Reading a nanobody interface through its mutations

The target is a cyclic-phosphate processing Receiver domain-containing protein from Flavobacteriaceae: MKKLFLDDVRTIDMIYDKSMESEFDIVRTFDEFVAYINKNGLPNYISFDNDLGLGEDGKIAPDGLAAAKWLVYESGLDLKDLEFYVHSANPVAAEQIKGLLTNYIKHLKATE

The starting binder is a nanobody of 124 residues: QVQLQESGGGLVQAGGSLRLSCAASGRTLSDYFIGWFRQAPGKEREFVATVDWSTGFKVYADFVKGRFTLSRDNAKNMVYLQMNSLKPEDTAVYYCGAISSSSTSLKSSSADYWGQGTQVTVSS

The predicted pose of the binder on its target:
């Protein structure tokens, strides 16, 4: 199963070595993220940006933190073996995403 | 500052195994991704596998998945790369590298610290 890259504009080779480009599928929005995972299941690795630009209504689109929250609170998926990286330059958002997923996954592993 | 020292390289027949070790020392290792890159002659240094020191989460390049396993020993500040089913294409100098957790990239150009490298040679 491919790794998943959530970013509204960037390409894989901006974040990862070019040799890893074919390892990823790219989703550009929150809605695409949800649709991808509902169709294909949970990837073993997700790389998160936070800022995903504007939605169709011209307002701020749901961001990478919203995607992480959807995984934890709404998806119903077992995240125990999920690996991830946050490639956002926004340090507050990066810490929020990292903290949410890390704490939840540690909780899951502790209740095994 | 972080210091990294690799060991465990050598000559091995195709299909064989080696275990590389990286001794990490310094302050705030938890601020880093630490792991392995490799460089074959005439090529750029490429990502192999890293671990986020604070979380234990790992990422592997697909070309080594299922053959290489990254592990760490927190008490000893060691990172290990167990390499199985080695192929001649795996011949390279293997480097331990440290990338700041504040980095937005896991490319080799983002590493702040490197070890000296250890040669792995896989003969056919």
């Amino acid at each position: 199963m491919k790794k998943l890259f959530l970013d509204d504009v960037r390409t894989i080779d901006m974040i990862y070595d070019k040799s890893m480009e074919s390892e990823f599928d790219i989703v550009r929005t929150f809605d695409e993220f949800v649709a991808y995972i509902n169709k294909n299941g949970l990837p073993n690795y997700i790389s998160f940006d936070n800022d995903l630009g504007l939605g169709e209504d011209g307002k701020i689109a749901p961001d990478g933190l919203a995607a992480a929250k959807w995984l934890v609170y709404e998806s119903g998926l077992d995240l125990k073996d999920l690996e991830f990286y946050v490639h956002s330059a926004n340090p507050v958002a990066a810490e929020q995403i990292k903290g949410l997923l890390t704490n939840y996954i540690k909780h899951l592993k502790a209740t095994e | 500052q972080v210091q990294l020292q690799e060991s465990g390289g050598g000559l091995v027949q195709a299909g064989g195994s080696l275990r590389l070790s990286c001794a990490a020392s310094g302050r705030t290792l938890s601020d880093y991704f630490i792991g392995w890159f490799r460089q074959a002659p005439g090529k750029e240094r490429e990502f192999v596998a890293t671990v986020d020191w604070s979380t234990g989460f790992k990422v592997y390049a697909d070309f080594v998945k299922g053959r290489f396993t990254l592990s760490r020993d927190n008490a000893k500040n060691m990172v290990y790369l167990q390499m199985n089913s080695l192929k001649p294409e795996d011949t390279a100098v293997y480097y331990c590298g440290a990338i700041s957790s504040s980095s937005t990239s896991l490319k080799s150009s983002s590493a702040d610290y490197w070890g000296q490298g250890t040669q792995v040679t896989v003969s056919s």

Numbering runs sequentially along each chain, with no antibody scheme. The site centers on the target's strand residues Glu83, Phe84 and Tyr85. The binder's CDR2 lies against this strand and the target's helical Lys98 and Thr102, while CDR3 reaches from target Tyr85 to the segment around Ile15 and Tyr16. The binder's framework meets target Lys3, Asp17, Met20 and Glu23. Structures and effects alike are computed rather than measured, with each effect coming from a comparison of predicted interfaces.

Problem: In round 1, what does V59W/S105Y do to the starting design?

Solution: The pair is expected to reduce affinity sharply. The binder's Val59, in CDR2, rests on target Tyr45, and its Ser105, in CDR3, hydrogen bonds with target Ile15 and Tyr85. The variant has no reliable placement. Two large rings may crowd the interface, but neither can be blamed individually, and the starting design remains the current lead.

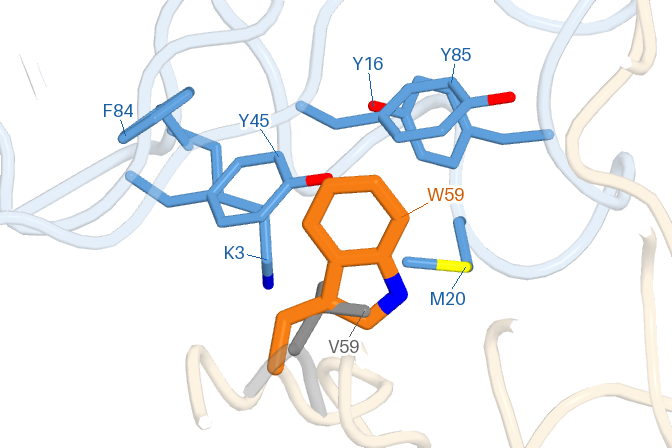
V59W laid onto the earlier pose near target Met20, Tyr45 and Tyr85, with the old side chain gray, the new one orange and target residues blue. Throughout, dashed lines are the polar contacts of just the one model drawn; the description keeps to bonds found in a majority of the models.

Problem: How does F57T/S105V, spanning CDR2 and CDR3, fare in round 2?

Solution: It is expected to enhance affinity and becomes the current lead. Binder Phe57 lies against target Glu83, Phe84, Thr102 and Ile105; threonine packs only on Phe84 but hydrogen bonds to its backbone. Binder Val105 still touches target Ile15, without serine's hydrogen bonds. The binder also loses the bonds from Asp52 and Ser54 to target Lys98, and Thr55's packing on target Thr102. The new backbone bond may outweigh these losses, though neither mutation is tested alone.

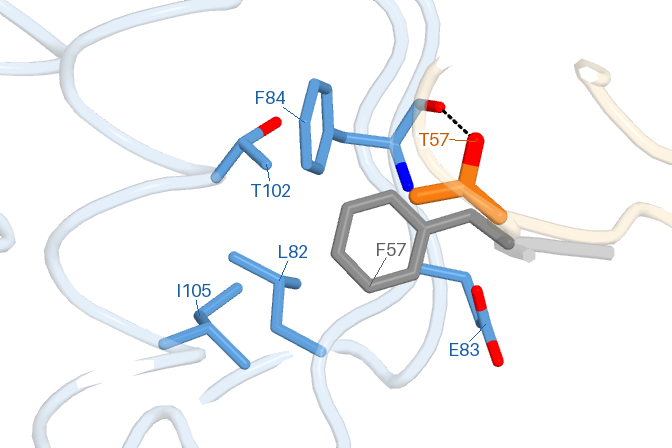
F57T beside target Glu83, Phe84, Thr102 and Ile105.

Problem: What follows from F33Y/L106S in round 3?

Solution: A large reduction in affinity is expected, and the pair is dropped. Binder Phe33, in CDR1, touches target Tyr85. Binder Leu106, in CDR3, packs on target Tyr16 and Tyr85 and forms a backbone hydrogen bond with Ile15. No dependable pose emerges for the variant. Serine would remove much of that nonpolar surface, but the added hydroxyl at position 33 could also matter.

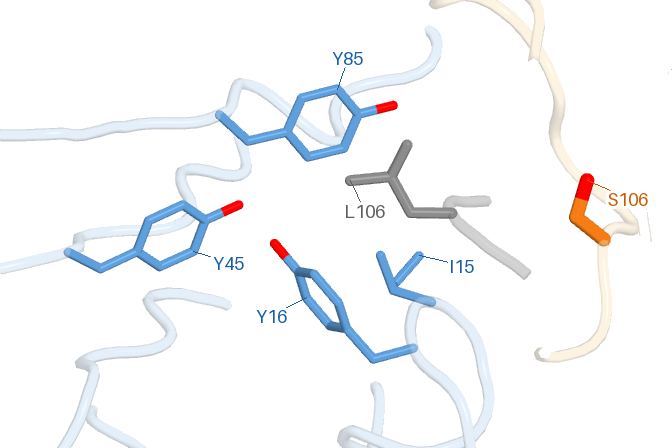
L106S laid onto the earlier pose near target Ile15, Tyr16 and Tyr85.

Problem: Round 4 makes L106P alone. What happens?

Solution: Affinity is expected to fall steeply, so leucine stays. The model cannot place this variant with confidence. Proline lacks a backbone NH and restricts the loop's shape, which could disrupt the pairing with target Ile15. It also has less reach toward the two target tyrosines.

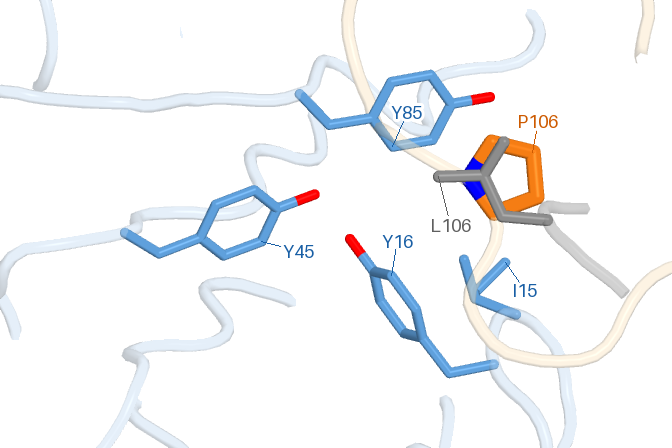
L106P laid onto the earlier pose near target Ile15, Tyr16 and Tyr85.

Problem: What is the effect of F33W in round 5?

Solution: It is expected to reduce affinity and is not kept. Tryptophan packs on target Tyr85 just as phenylalanine does. Nearby, binder Thr57 gains contact with target Glu83 but loses its hydrogen bond to the Phe84 backbone, suggesting that the bigger ring nudges CDR2 out of position.

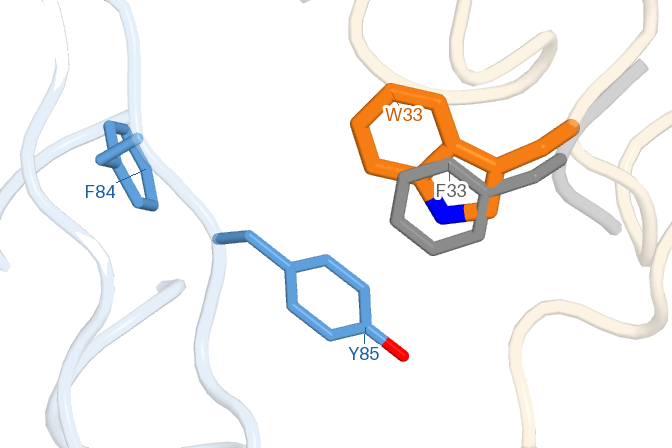
F33W beside target Phe84 and Tyr85.

Problem: How does F33M/V59Q compare with the current lead in round 6?

Solution: The expected affinity is much lower, and the lead stands. The binder's contacts with target Tyr85 and Tyr45 both change chemistry, and the resulting pose is uncertain. Polar glutamine may be a poor substitute for compact valine against Tyr45, but this round cannot separate the mutations.

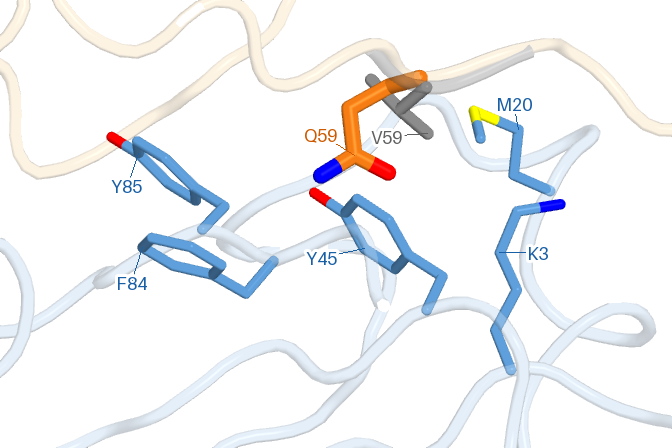
V59Q laid onto the earlier pose near target Met20, Tyr45 and Tyr85.

Problem: In round 7, what does K107Q do in CDR3?

Solution: This mutation is expected to reduce affinity greatly, so lysine is retained. Both side chains hydrogen bond to the backbone of target Asp13 and pack on Ile15, Tyr16 and Asp17. Glutamine adds a bond to the Tyr16 backbone but stops packing on Asp13. Losing a positive charge near two target aspartates may be the cost, although lysine forms no salt bridge here.

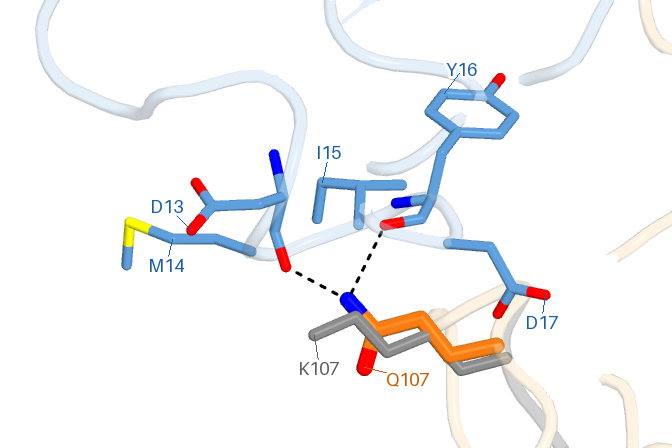
K107Q beside target Asp13, Ile15, Tyr16 and Asp17.

Problem: What does round 8 predict for K58Q/L106Y?

Solution: A marked loss of affinity is expected, and neither mutation advances. Binder Lys58, in CDR2, hydrogen bonds through its backbone to target Glu83, while Leu106 sits against target Tyr16 and Tyr85. The variant finds no convincing pose. Tyrosine may fit leucine's space badly, or the charge removed near Glu83 may matter.

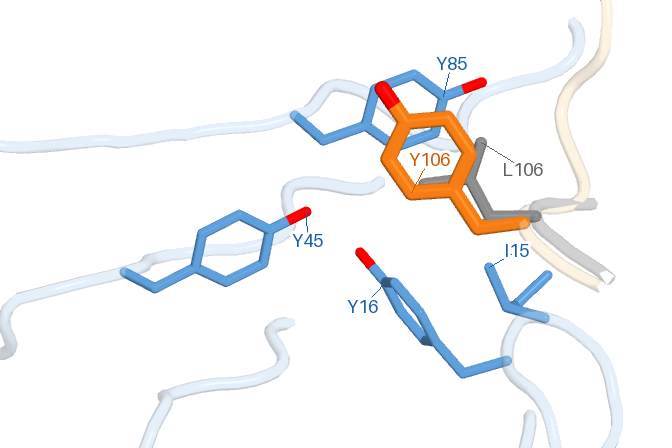
L106Y beside target Ile15, Tyr16 and Tyr85.

Problem: Round 9 introduces T55I in CDR2. How does the design respond?

Solution: T55I is expected to enhance affinity and joins the current lead. Threonine only grazes target Lys98 and Thr102, whereas isoleucine packs on both and on Phe84. Replacing a hydroxyl with more hydrocarbon probably suits a patch made of an aromatic ring, lysine's aliphatic stem and threonine's methyl group.

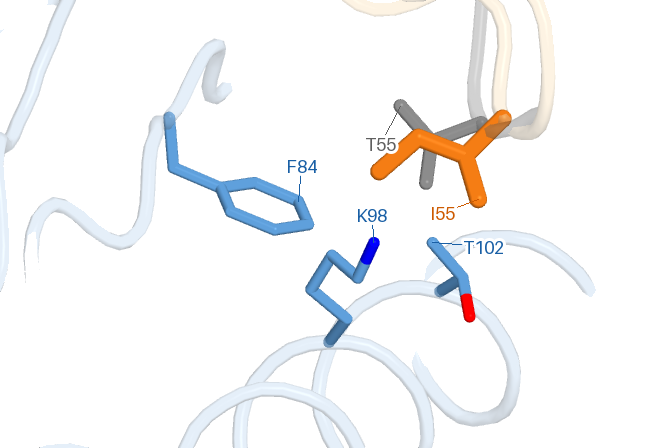
T55I beside target Phe84, Lys98 and Thr102.

Problem: What comes of T57I/V105S in round 10?

Solution: The combination is expected to reduce affinity substantially and is discarded. Binder Ile57 packs on target Glu83 and Phe84 but has no hydroxyl to bond with the Phe84 backbone. Binder Ser105 recovers its original hydrogen bonds with target Ile15 and Tyr85, yet these do not compensate. This fits a preference for Thr57, for Val105, or for both.

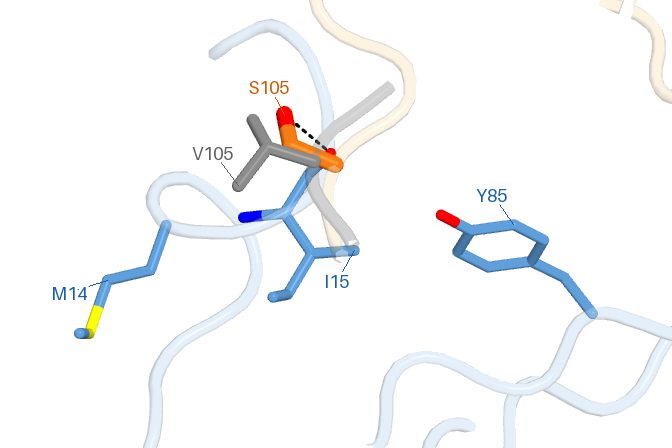
V105S beside target Met14, Ile15 and Tyr85.

Problem: How does S54W/K107V perform in round 11?

Solution: Far weaker binding is expected, leaving the lead unchanged. Binder Ser54, in CDR2, has no consistent target contact, while Lys107 hydrogen bonds to the target's Asp13 backbone. The variant's placement is unreliable. Valine can supply neither that bond nor the charge, though tryptophan's bulk could also contribute.

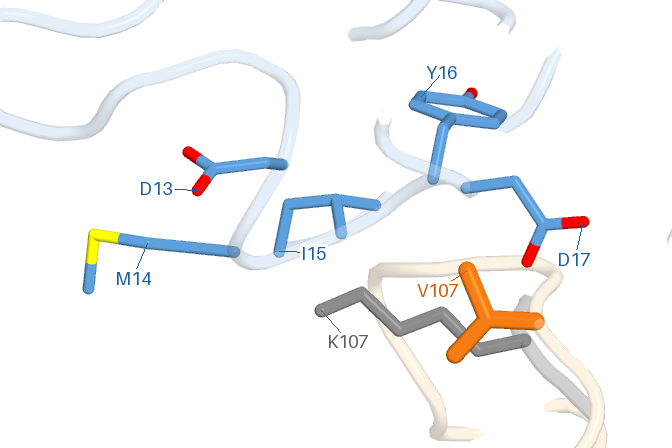
K107V laid onto the earlier pose near target Asp13, Ile15 and Tyr16.

Problem: What does F33M do by itself in round 12?

Solution: An enhancement in affinity is expected, and the mutation is carried forward. Methionine keeps phenylalanine's contact with target Tyr85, and binder Thr104 gains packing on target Ser88. A slim, flexible side chain may let the neighboring loops settle better than a ring does. This points toward V59Q as the trouble in round 6, although that lead lacked Ile55.

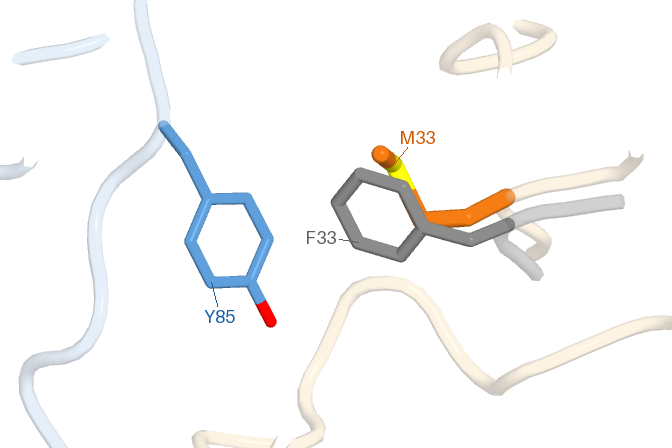
F33M beside target Tyr85.

Problem: In round 13, what is the outcome of L106F?

Solution: Expected affinity drops considerably, so Leu106 remains. Phenylalanine keeps leucine's contacts and adds a backbone hydrogen bond with target Asp17. However, binder Phe47 trades its own bond to Asp17 for packing, and Thr104 leaves target Ser88 and Ala89. The ring appears to shift CDR3, suggesting that this position needs leucine's shape as well as its hydrophobicity.

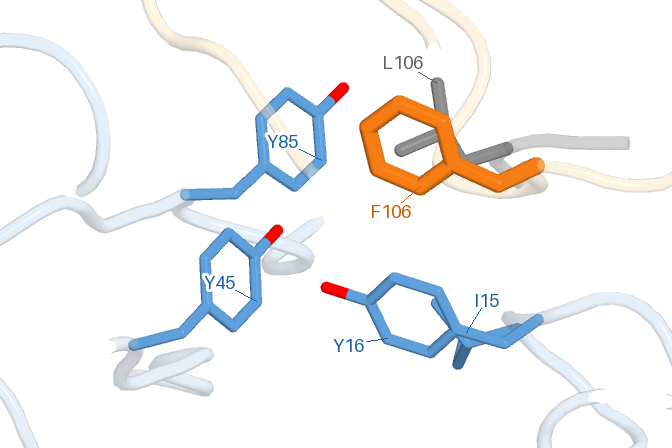
L106F beside target Ile15, Tyr16 and Tyr85.

Problem: Round 14 adds one carbon with V59I. What is the result?

Solution: The change is expected to reduce affinity sharply and is set aside. Valine packs only on target Tyr45, while isoleucine also reaches Lys3, Tyr16 and Met20. These extra contacts may reflect crowding, consistent with the poor results for the pairs containing tryptophan or glutamine here.

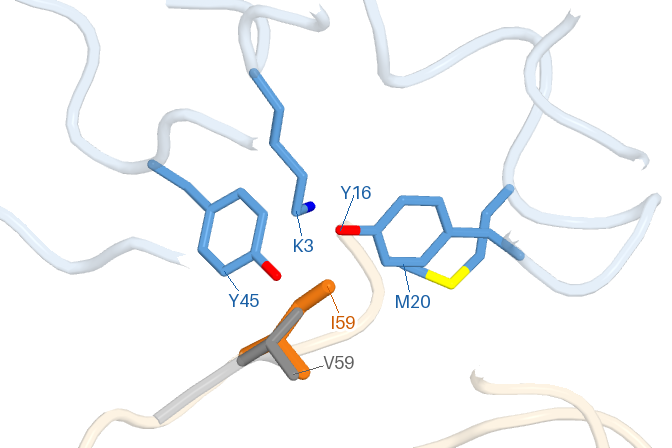
V59I beside target Lys3, Tyr16, Met20 and Tyr45.

Problem: How does I55D affect the current lead in round 15?

Solution: A large decrease in affinity is expected, and isoleucine stays. Aspartate forms a salt bridge with target Lys98 but gives up the packing on Phe84, Lys98 and Thr102. Binder Thr57 and Lys58 also lose their hydrogen bonds to the target strand, while Phe47 and Ser108 gain contacts with target Asp17. One charge pair seems a poor exchange for the packing that helps seat CDR2.

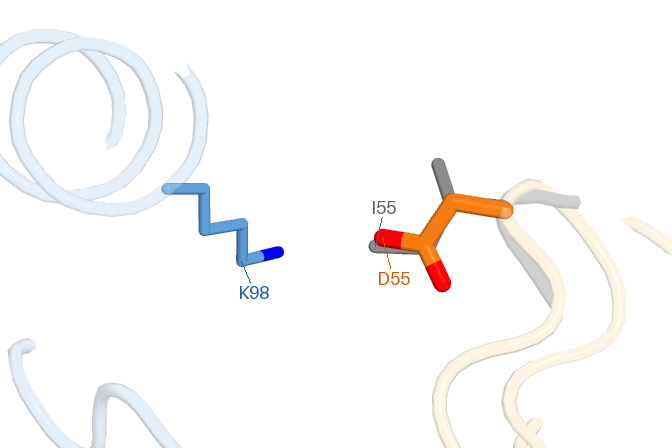
I55D beside target Lys98, with the old binder laid onto the new pose.

Problem: What does G56W, in CDR2, bring in round 16?

Solution: It is expected to reduce affinity, so the lead keeps glycine. Both residues scarcely reach target Glu83. Binder Lys58 gains packing and a salt bridge with Glu83, and Phe47 gains packing on target Asp17, so the contacts do not explain the decline.

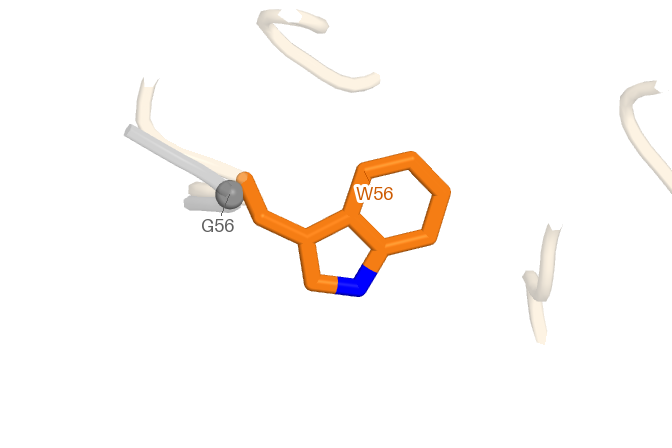
G56W, with no target residue near enough to be drawn.

Problem: How should D52Q/K107R be judged in round 17?

Solution: Affinity is expected to be greatly reduced, and the pair is not adopted. Binder Asp52 lightly brushes target Lys98, and glutamine only brushes Lys98 and Tyr85. Binder Arg107 keeps the bond to the target's Asp13 backbone but trades packing on Ile15 for Asp17. Binder Thr104 leaves target Ser88 and gains a backbone bond to Tyr85. Either the lost negative charge or arginine's different shape could be responsible.

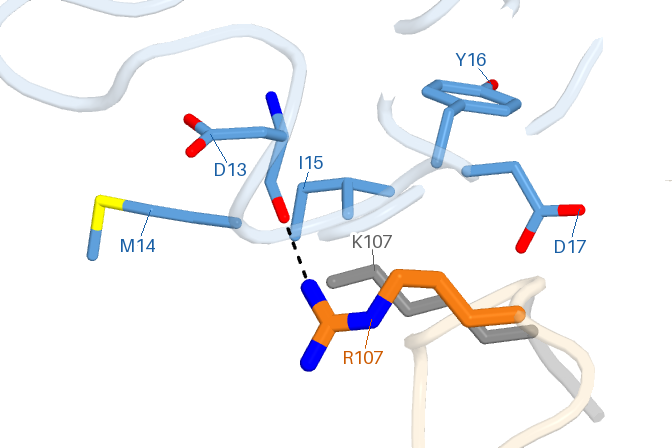
K107R beside target Asp13, Ile15, Tyr16 and Asp17.

Problem: What happens in round 18 with T104I/K107Y, both in CDR3?

Solution: The pair is expected to reduce affinity severely, and the lead holds. Binder Thr104 lies against target His87, Ser88 and Ala89, while Lys107 meets Asp13, Ile15 and Tyr16. No trustworthy pose results. Losing lysine is a plausible cause given round 7, but isoleucine's share is unknown.

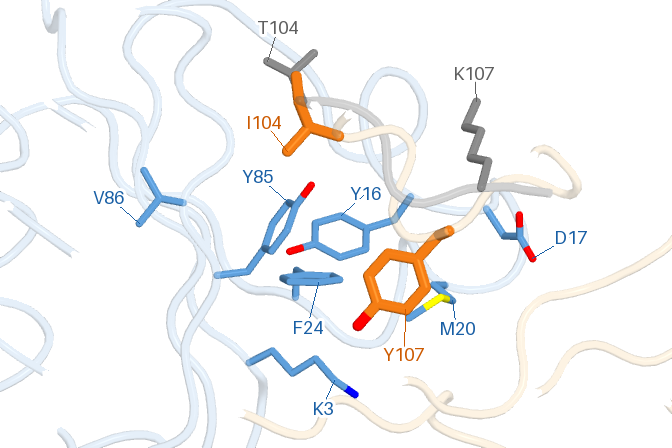
T104I/K107Y laid onto the earlier pose, with target residues including Tyr16, Asp17, Met20 and Tyr85.

Problem: What does G56A do in round 19?

Solution: A steep reduction in affinity is expected, so glycine is kept. Alanine, like glycine, hardly touches target Glu83, and the only new contact is binder Phe47 packing on target Asp17. Contacts leave the result unexplained. Since tryptophan also does worse than glycine, the loop may need a backbone conformation that glycine adopts most easily.

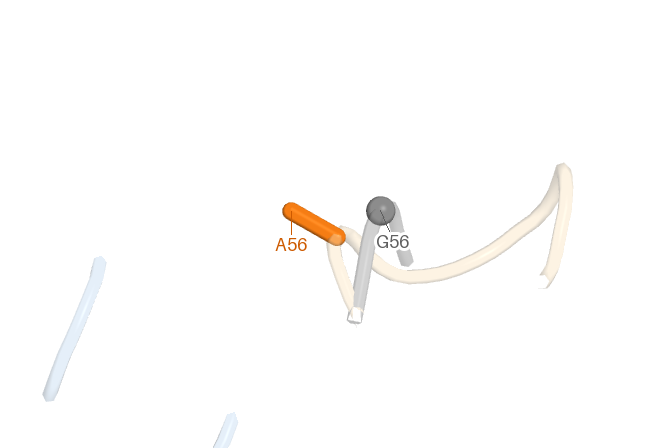
G56A, with no target residue near enough to be drawn.

The best design overall carries F33M/T55I/F57T/S105V. Its interface is confidently modelled, and it is expected to bind far better than the start: QVQLQESGGGLVQAGGSLRLSCAASGRTLSDYMIGWFRQAPGKEREFVATVDWSIGTKVYADFVKGRFTLSRDNAKNMVYLQMNSLKPEDTAVYYCGAISSSSTVLKSSSADYWGQGTQVTVSS

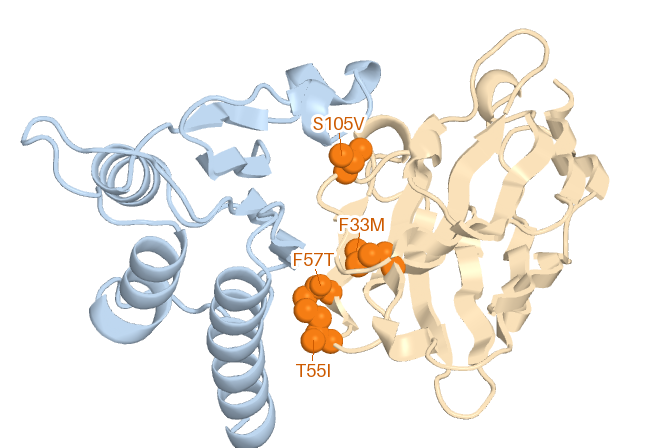
The final complex, with the target pale blue, the binder pale orange and the side chains that differ from the start as orange spheres.

The predictions favor a binder that fits closely along the target's strand. In CDR2, that means nonpolar Ile55 against target Phe84, Lys98 and Thr102, glycine at 56, and compact Val59 on target Tyr45. Binder Thr57 offers a hydroxyl to the target's Phe84 backbone, though its benefit is seen only together with Val105. In CDR1, flexible Met33 suits target Tyr85 better than the rings tried.

In CDR3, the predictions favor Leu106 against target Tyr16 and Tyr85, with its backbone paired to Ile15, and Lys107 reaching the target's Asp13 backbone. Binder Thr104 covers target His87 to Ala89. The framework's Phe47, Tyr60 and Asp62 support the interface at target Lys3, Asp17, Met20 and Glu23, but are untested.

The predictions disfavor extra bulk at binder positions 33, 59 and 106, proline at 106, a negative charge at 55, and replacing Gly56 or Lys107. An added contact or salt bridge is not enough on its own, especially when it costs the packing and backbone hydrogen bonds already in place.